Editing a minibinder against Immunity protein 53

The surface this binder covers on bacterial Immunity protein 53 is made mostly of loops. It includes a patch of aromatic and aliphatic side chains, several glutamates, and a C-terminal tail containing glycine and proline. The binder is a helical protein of 89 residues.

Target sequence: MAEWKPISITELYDQILKTETDLTGELWNFWQLIKITPSKWIEKEYGDEGDGFWVVAICGTKIIWYNDIEEGFNISDYKNYGQIEGYYCNQDELNWAVTRLFDLIKFGGEIIGQAGPPQNLA

Starting binder: SELEASIEAAIRVVPDPELARRLREAYRRGDLEEILFALHQLQRKAVKRGRKDDAGVVGMAKYILVLRGGISKEQARAARERFRRRIAQ

In silico complex, binder last:
Amino acid sequence: MAEWKPISITELYDQILKTETDLTGELWNFWQLIKITPSKWIEKEYGDEGDGFWVVAICGTKIIWYNDIEEGFNISDYKNYGQIEGYYCNQDELNWAVTRLFDLIKFGGEIIGQAGPPQNLA
Amino acid sequence: SELEASIEAAIRVVPDPELARRLREAYRRGDLEEILFALHQLQRKAVKRGRKDDAGVVGMAKYILVLRGGISKEQARAARERFRRRIAQ
Repeated sequence: MAEWKPISITELYDQILKTETDLTGELWNFWQLIKITPSKWIEKEYGDEGDGFWVVAICGTKIIWYNDIEEGFNISDYKNYGQIEGYYCNQDELNWAVTRLFDLIKFGGEIIGQAGPPQNLA
Repeated sequence: SELEASIEAAIRVVPDPELARRLREAYRRGDLEEILFALHQLQRKAVKRGRKDDAGVVGMAKYILVLRGGISKEQARAARERFRRRIAQ
């Protein structure tokens, strides 16, 4: 069976720390405001392999979570606390995800630049 | 194989002759790190073109490789780091 294993909390903090210090000024303040103690949330389509995915920040109806299959931070909605709505496949480092969410708040619109969920050919 | 079929599906929906050649050669020689690195590049191309569903087809190949294709954690991280360095340029 597969050699893949979900990221440990220690490995997750290594990924957070990798680019966390690249956040400066208002981005640093924003990250301090939205970050949480990482918590595993359910994602029904792809999350069962690792008993969910780590959510590292909450801002309104948006969350930043780590896709440990794709090894990157992604942004999704949630309707019910503890359940990720929408699977995305980016390999972004933390600073990029924080910046993307900050830009959404400042300028409106929708989250762009994320790869959609796995698809089979029609 | 499941992996091969998913790679070919990705090549079909995101045309790039060079990446297609690299993917096919990497698959033939069993170079899992190179397969994942090239899939990261192919998927980025689809995202930059605004083709979210095509990026998802590439994502299926990546999912299969990581979960069932036997790539080691070290190989997958190497591919991701190579990809991150490339897009930082």

Every structure and every change in binding described here is computed, not measured. Each trial edits the best design so far, called the parent sequence, and is judged against it.

Trial 1. Lys62Tyr replaces a helix 4 lysine that forms a salt bridge with the target's Glu70, and Arg68Ile replaces an arginine with no lasting target contact. The pair is predicted to be very damaging, and no reliable binding arrangement emerges. Losing the charge beside Glu70 is a plausible cause, though either edit could be responsible.

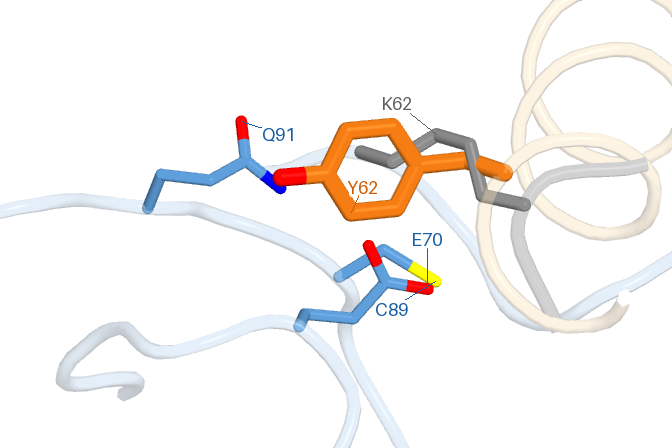
Lys62Tyr overlaid on the parent pose near target Glu70, Cys89 and Gln91, with the old side chain gray, the new one orange and target residues blue. In every panel, a dashed line is a polar contact in that particular model; the description keeps to bonds found in a majority of the models.

Trial 2. Leu67Asp changes a leucine resting against target Trp4, Glu49 and Ile69, while Arg80Phe changes an arginine hydrogen-bonded to target Gln15 and the Glu71 backbone. Together they are expected to hurt badly, leaving the binder's position uncertain. Aspartate probably suits neither the nonpolar patch nor its glutamate, and phenylalanine cannot supply arginine's hydrogen bonds.

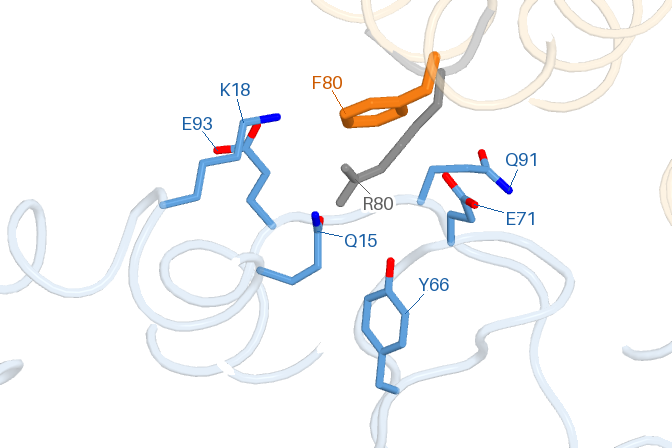
Arg80Phe overlaid on the parent pose, with target Gln15, Lys18 and Glu71.

Trial 3. Gly56Phe adds a ring where the binder's backbone hydrogen-bonds to that of target Gln119, and Arg84Leu replaces the salt-bridge partner of target Glu93. The combination is predicted to be severely damaging, with no convincing complex. The ring may force the backbones apart, and leucine has no charge to offer.

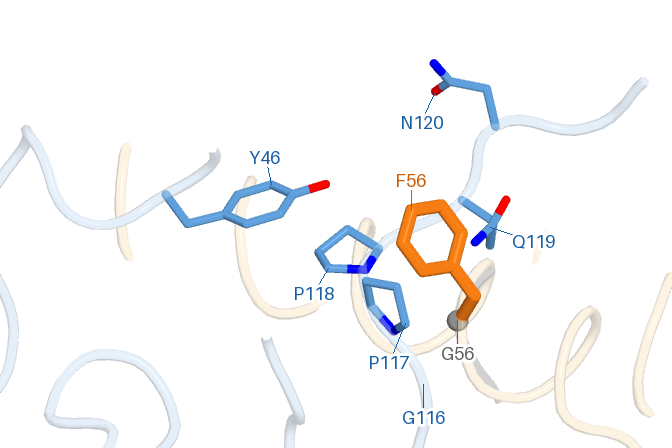
Gly56Phe overlaid on the parent pose, beside target Pro118 and Gln119.

Trial 4. Leu67Tyr alone enlarges the side chain facing target Trp4, Glu49 and Ile69. This is expected to hurt greatly, and the binder cannot be placed with confidence. The site seems to prefer a compact, nonpolar residue.

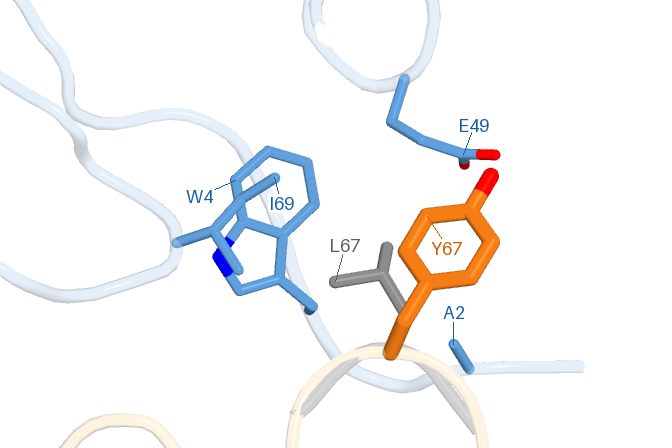
Leu67Tyr overlaid on the parent pose, among target Trp4, Glu49 and Ile69.

Trial 5. Val57Tyr alters a valine touching Gln119 and Leu121 in the target's tail, and Arg68Glu reverses a charge with no steady target partner. These edits are predicted to be highly damaging. No dependable structure results, so crowding at the tail and a more negative binder facing an acidic target both remain possible causes.

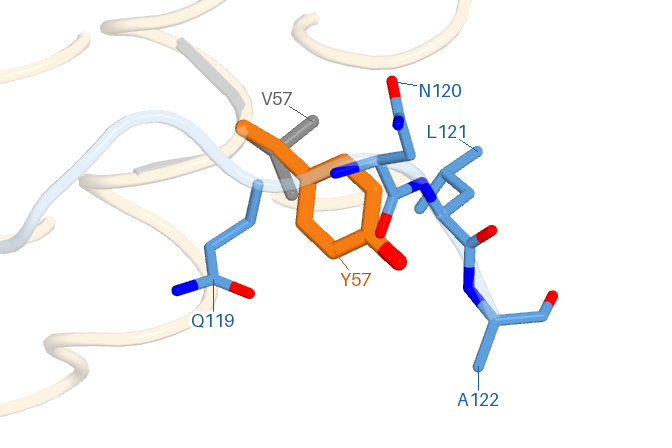
Val57Tyr overlaid on the parent pose, near target Gln119 and Leu121.

Trial 6. Tyr63Asp replaces a ring that lies against target Tyr46 and Ile69. The edit is expected to hurt severely, and the binder finds no clear seat. A short, charged side chain presumably cannot cover these hydrophobic neighbours, and is costly to shield from water.

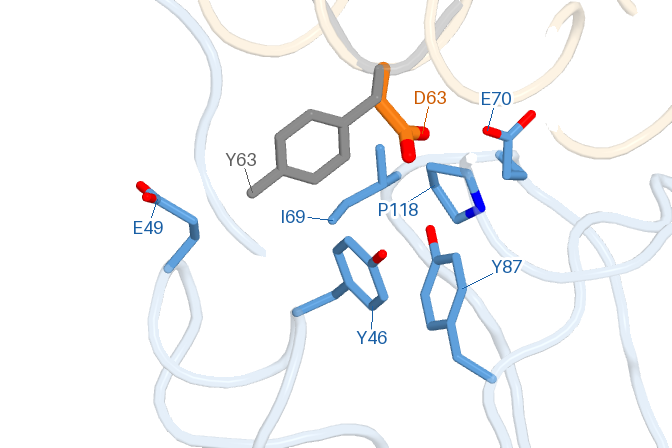
Tyr63Asp overlaid on the parent pose, facing target Tyr46, Glu49 and Ile69.

Trial 7. Tyr63Phe removes the hydroxyl from the same ring beside target Tyr46 and Ile69. It is predicted to be tolerated, with about the same result, so the parent sequence stays. Phenylalanine keeps both contacts and adds target Pro118, although some tail contacts fade elsewhere. Read with trial 6, this suggests that the ring matters and the hydroxyl is dispensable.

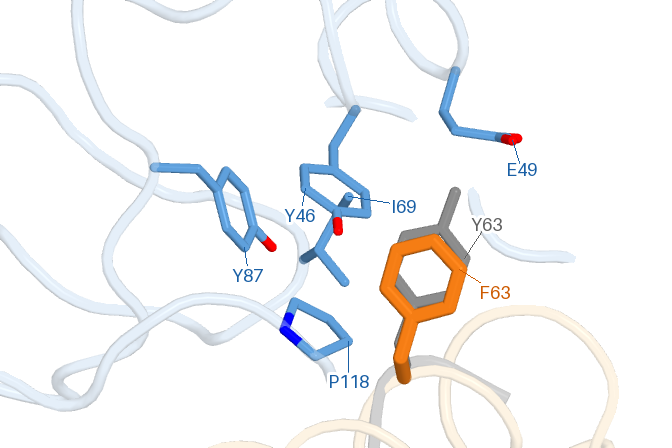
Tyr63Phe with target Tyr46, Ile69 and Pro118.

Trial 8. His40Leu changes a helix 3 residue touching target Gln91, and Lys73Arg changes a helix 5 lysine paired with target Glu11. The two are expected to help, and both enter the parent sequence. Leu40 still meets Gln91, while Arg73 hydrogen-bonds to the target's Lys5 backbone and forms a salt bridge with its Glu71. Arginine's broad guanidinium group may link more partners than lysine can, but neither edit is tested alone.

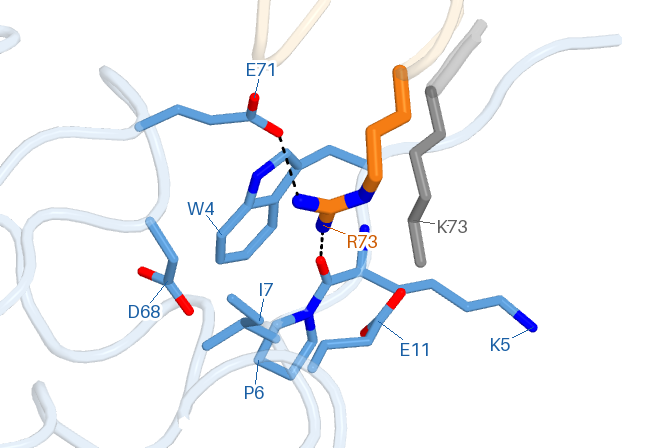
Lys73Arg with target Lys5, Glu11 and Glu71.

Trial 9. Lys62Arg exchanges the lysine paired with target Glu70 for arginine. This is predicted to be advantageous and is carried forward. Arg62 retains the salt bridge and adds hydrogen bonds to the target's Gln91 and its Glu70 and Cys89 backbones. Nearby, binder Leu40 and Gln43 also gain hydrogen bonds. Arginine's extra donors probably suit loops that leave backbone carbonyls exposed.

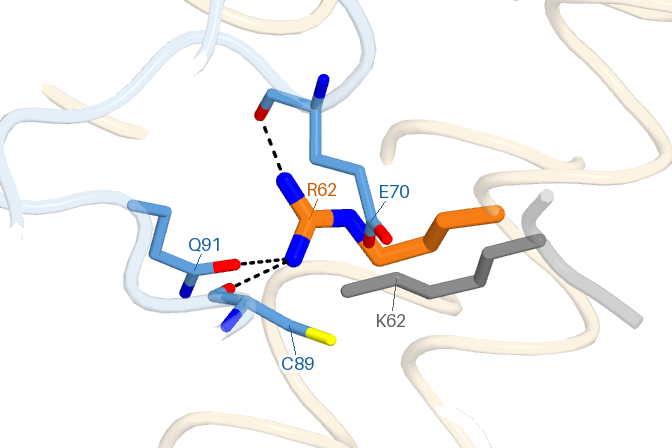
Lys62Arg with target Glu70, Cys89 and Gln91.

Trial 10. Asp53Leu replaces a residue that grazes target Gln119, and Gly56Ile replaces the glycine bonded to the Gln119 backbone. Expected to hurt badly, the pair yields no trustworthy complex. As in trial 3, bulk at binder position 56 may obstruct the tail, though both trials include a second edit.

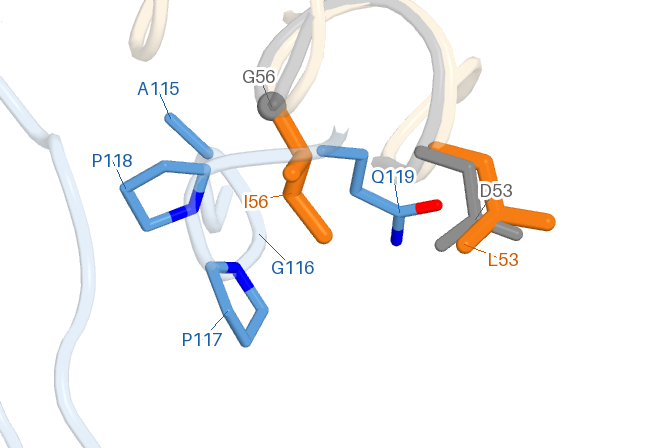
Gly56Ile and Asp53Leu overlaid on the parent pose, along target Ala115 to Gln119.

Trial 11. Met60Lys puts a charge where methionine lies across target Pro118, Gln119 and Asn120. It is predicted to be damaging and is dropped. Lysine still touches Pro118 and hydrogen-bonds to Asn120, but no longer rests on Gln119. The new bond apparently does not make up for methionine's broader nonpolar contact.

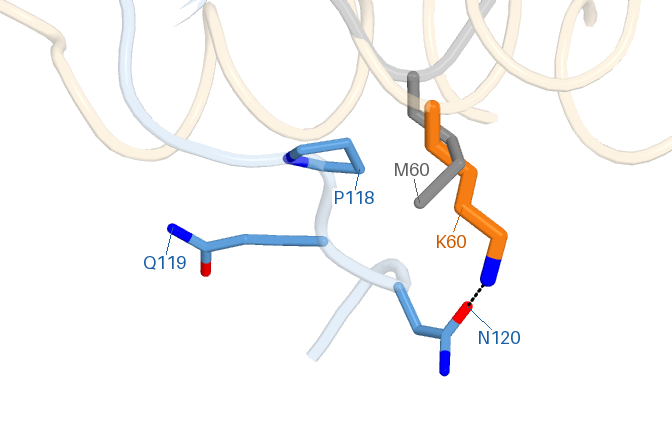
Met60Lys with target Pro118, Gln119 and Asn120.

Trial 12. Gly69Ala adds a methyl group at a helix 4 position with no regular target contact. The edit is expected to hurt a great deal. Alanine makes no steady contact either, yet binder Leu40 and Gln43 lose their hydrogen bonds to target Gln91 and Cys89. Local contacts do not explain this; glycine may be needed for the binder's own shape.

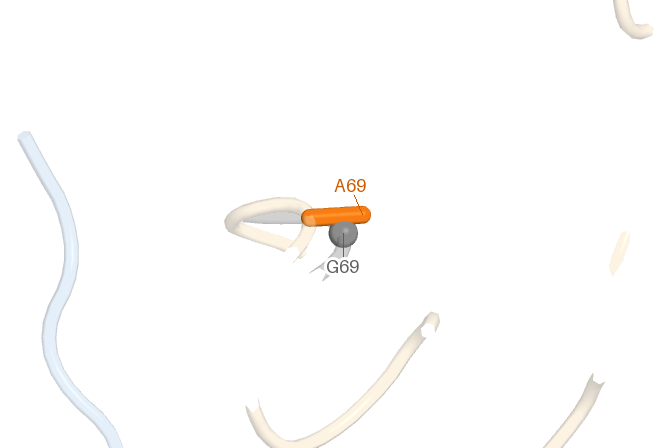
Gly69Ala, with no target residue near enough to draw.

Trial 13. Met60Trp enlarges the residue spanning target Pro118 to Asn120, and Arg80Phe replaces an arginine that now engages the target's Glu71 backbone and Glu93. The result is predicted to be very damaging, with no settled placement. Tryptophan may be too bulky for the tail, or the lost arginine, shared with trial 2, may be to blame.

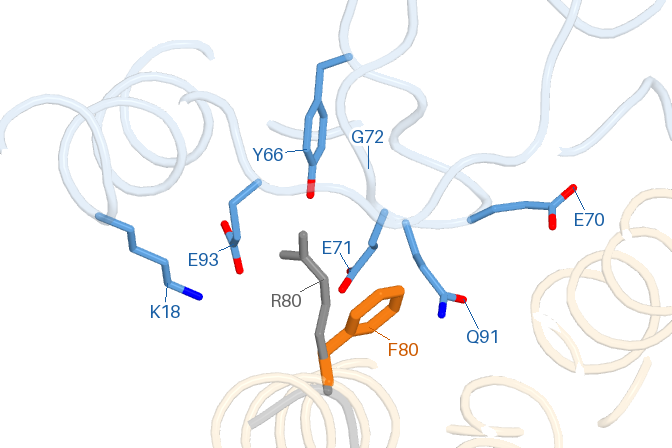
Arg80Phe overlaid on the parent pose, near target Lys18, Glu71 and Glu93.

Trial 14. Ile71Tyr changes a binder loop residue that only brushes target Ala2. It is expected to hurt substantially. Tyrosine finds no lasting partner, the binder shifts, and its hydrogen bonds from Leu40 to target Gln91 and from Arg62 to target Cys89 disappear. This loop may help position the helices.

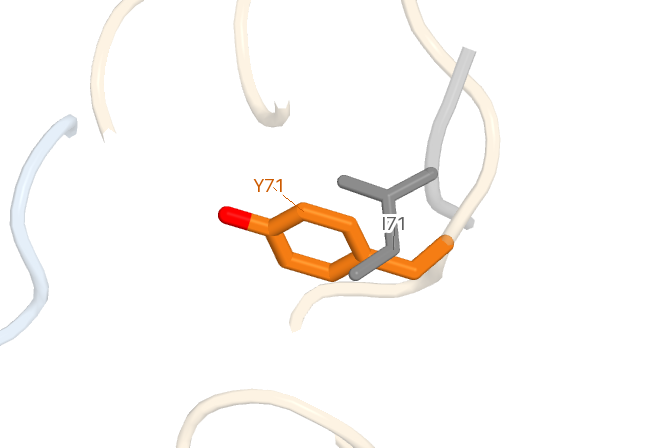
Ile71Tyr, with no target residue within drawing range.

Trial 15. Gly59Asn adds a side chain where the binder skims target Glu70 and Cys89, while Val66Ser replaces a valine nestled against target Trp4 and Ile69. Together they are predicted to be severely damaging, and the complex is left undefined. Asparagine might not fit the gap, and serine would likely cover the hydrophobic patch poorly.

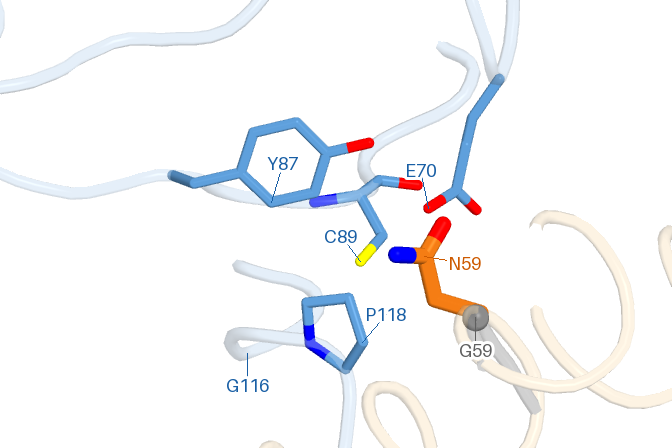
Gly59Asn overlaid on the parent pose, near target Glu70, Tyr87 and Cys89.

Trial 16. Val47Ser changes a valine touching target Gly113 and Ala115, and Arg84Gln neutralizes the partner of target Glu93. The pair is expected to hurt greatly. Neither new residue holds a steady target contact, and binder Gln43 also lets go of target Cys89 and Ala115. Lost packing and the lost salt bridge could each contribute.

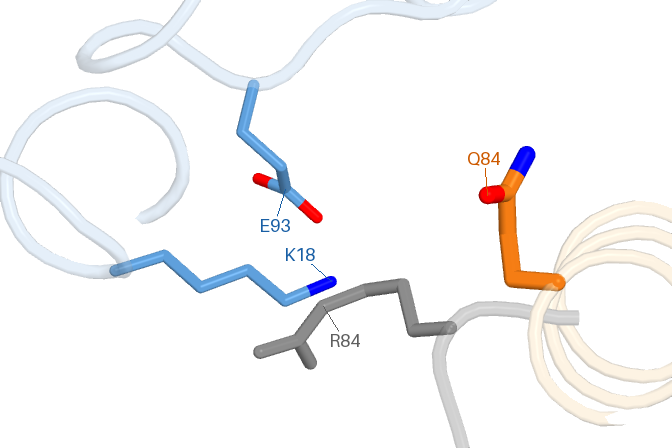
Arg84Gln with target Lys18 and Glu93.

Trial 17. Phe83Leu shrinks a helix 5 side chain that leans on target Gln91. This is predicted to be strongly advantageous, and it joins the parent sequence. Leucine hardly reaches Gln91, but binder Gln43 now hydrogen-bonds to that residue, and binder Arg73 gains contacts with target Ile7 and the Asp68 backbone. Salt bridges from Arg62 to target Glu70 and from Arg73 to target Glu11 are lost. Removing the ring may let the surrounding interface settle more comfortably.

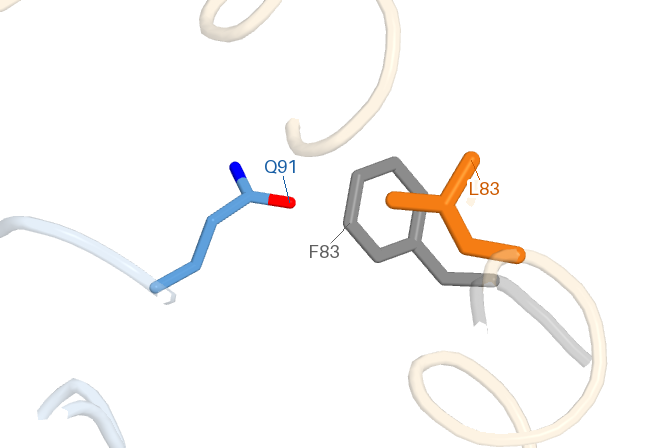
Phe83Leu beside target Gln91.

Trial 18. Val57Gly removes a side chain touching target Leu121, and Arg62Pro replaces the arginine bonded to the target's Glu70 and Cys89 backbones. These edits are expected to hurt severely and give no credible binding arrangement. Besides removing contacts, glycine and proline both tend to destabilize helices, so helix 4 itself may suffer.

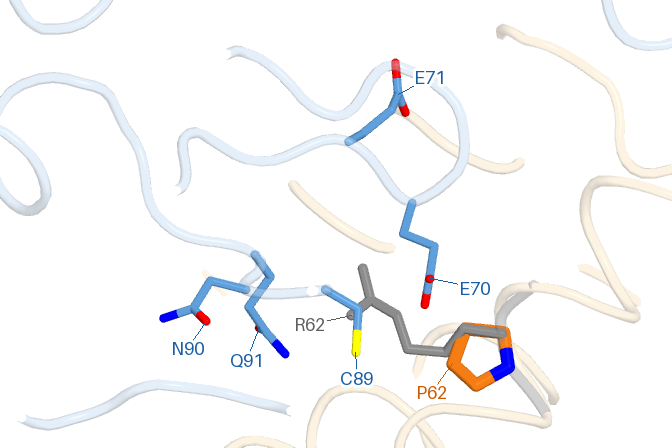
Arg62Pro overlaid on the parent pose, with target Glu70, Cys89 and Gln91.

The best design overall carries His40Leu, Lys62Arg, Lys73Arg and Phe83Leu. It is predicted to bind far better than the starting binder, and its interface is modelled with confidence.

Final binder: SELEASIEAAIRVVPDPELARRLREAYRRGDLEEILFALLQLQRKAVKRGRKDDAGVVGMARYILVLRGGISREQARAARERLRRRIAQ

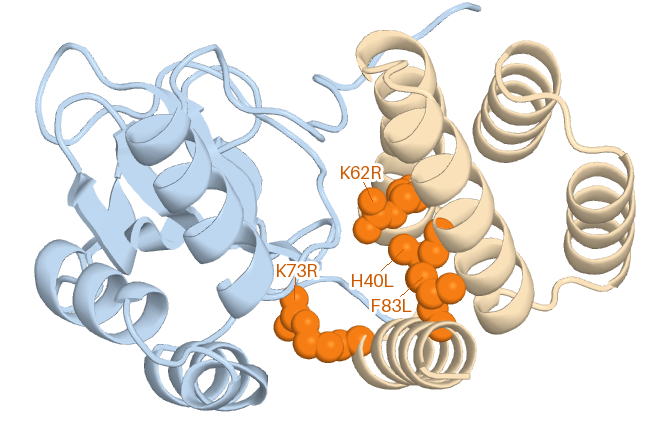
The whole final complex, with the target pale blue, the binder pale orange and side chains that differ from the start as orange spheres.

The predictions favor a binder whose helix 4 carries the core of the interface. An aromatic ring at position 63, valine at 66 and leucine at 67 cover the target's Trp4, Tyr46 and Ile69. The binder's Val47, Val57 and Met60 offer nonpolar surfaces to the target's tail, while its Gly56 lets the two backbones meet.

Around that core, the predictions favor arginines at binder positions 62, 73, 77, 80 and 84, where they reach the target's backbone carbonyls or glutamates. The evidence is clearest at 62, where arginine is tested alone. Leucine is preferred to phenylalanine at 83, while leucine at 40 is supported only alongside Arg73.

On the binder, the edits to avoid are aspartate at 63, lysine at 60, tyrosine at 67 and, judging only from paired edits, larger residues at 56 or 59. Alanine at 69 and tyrosine at 71 are also strongly disfavored, so a position with little target contact is not necessarily free to change.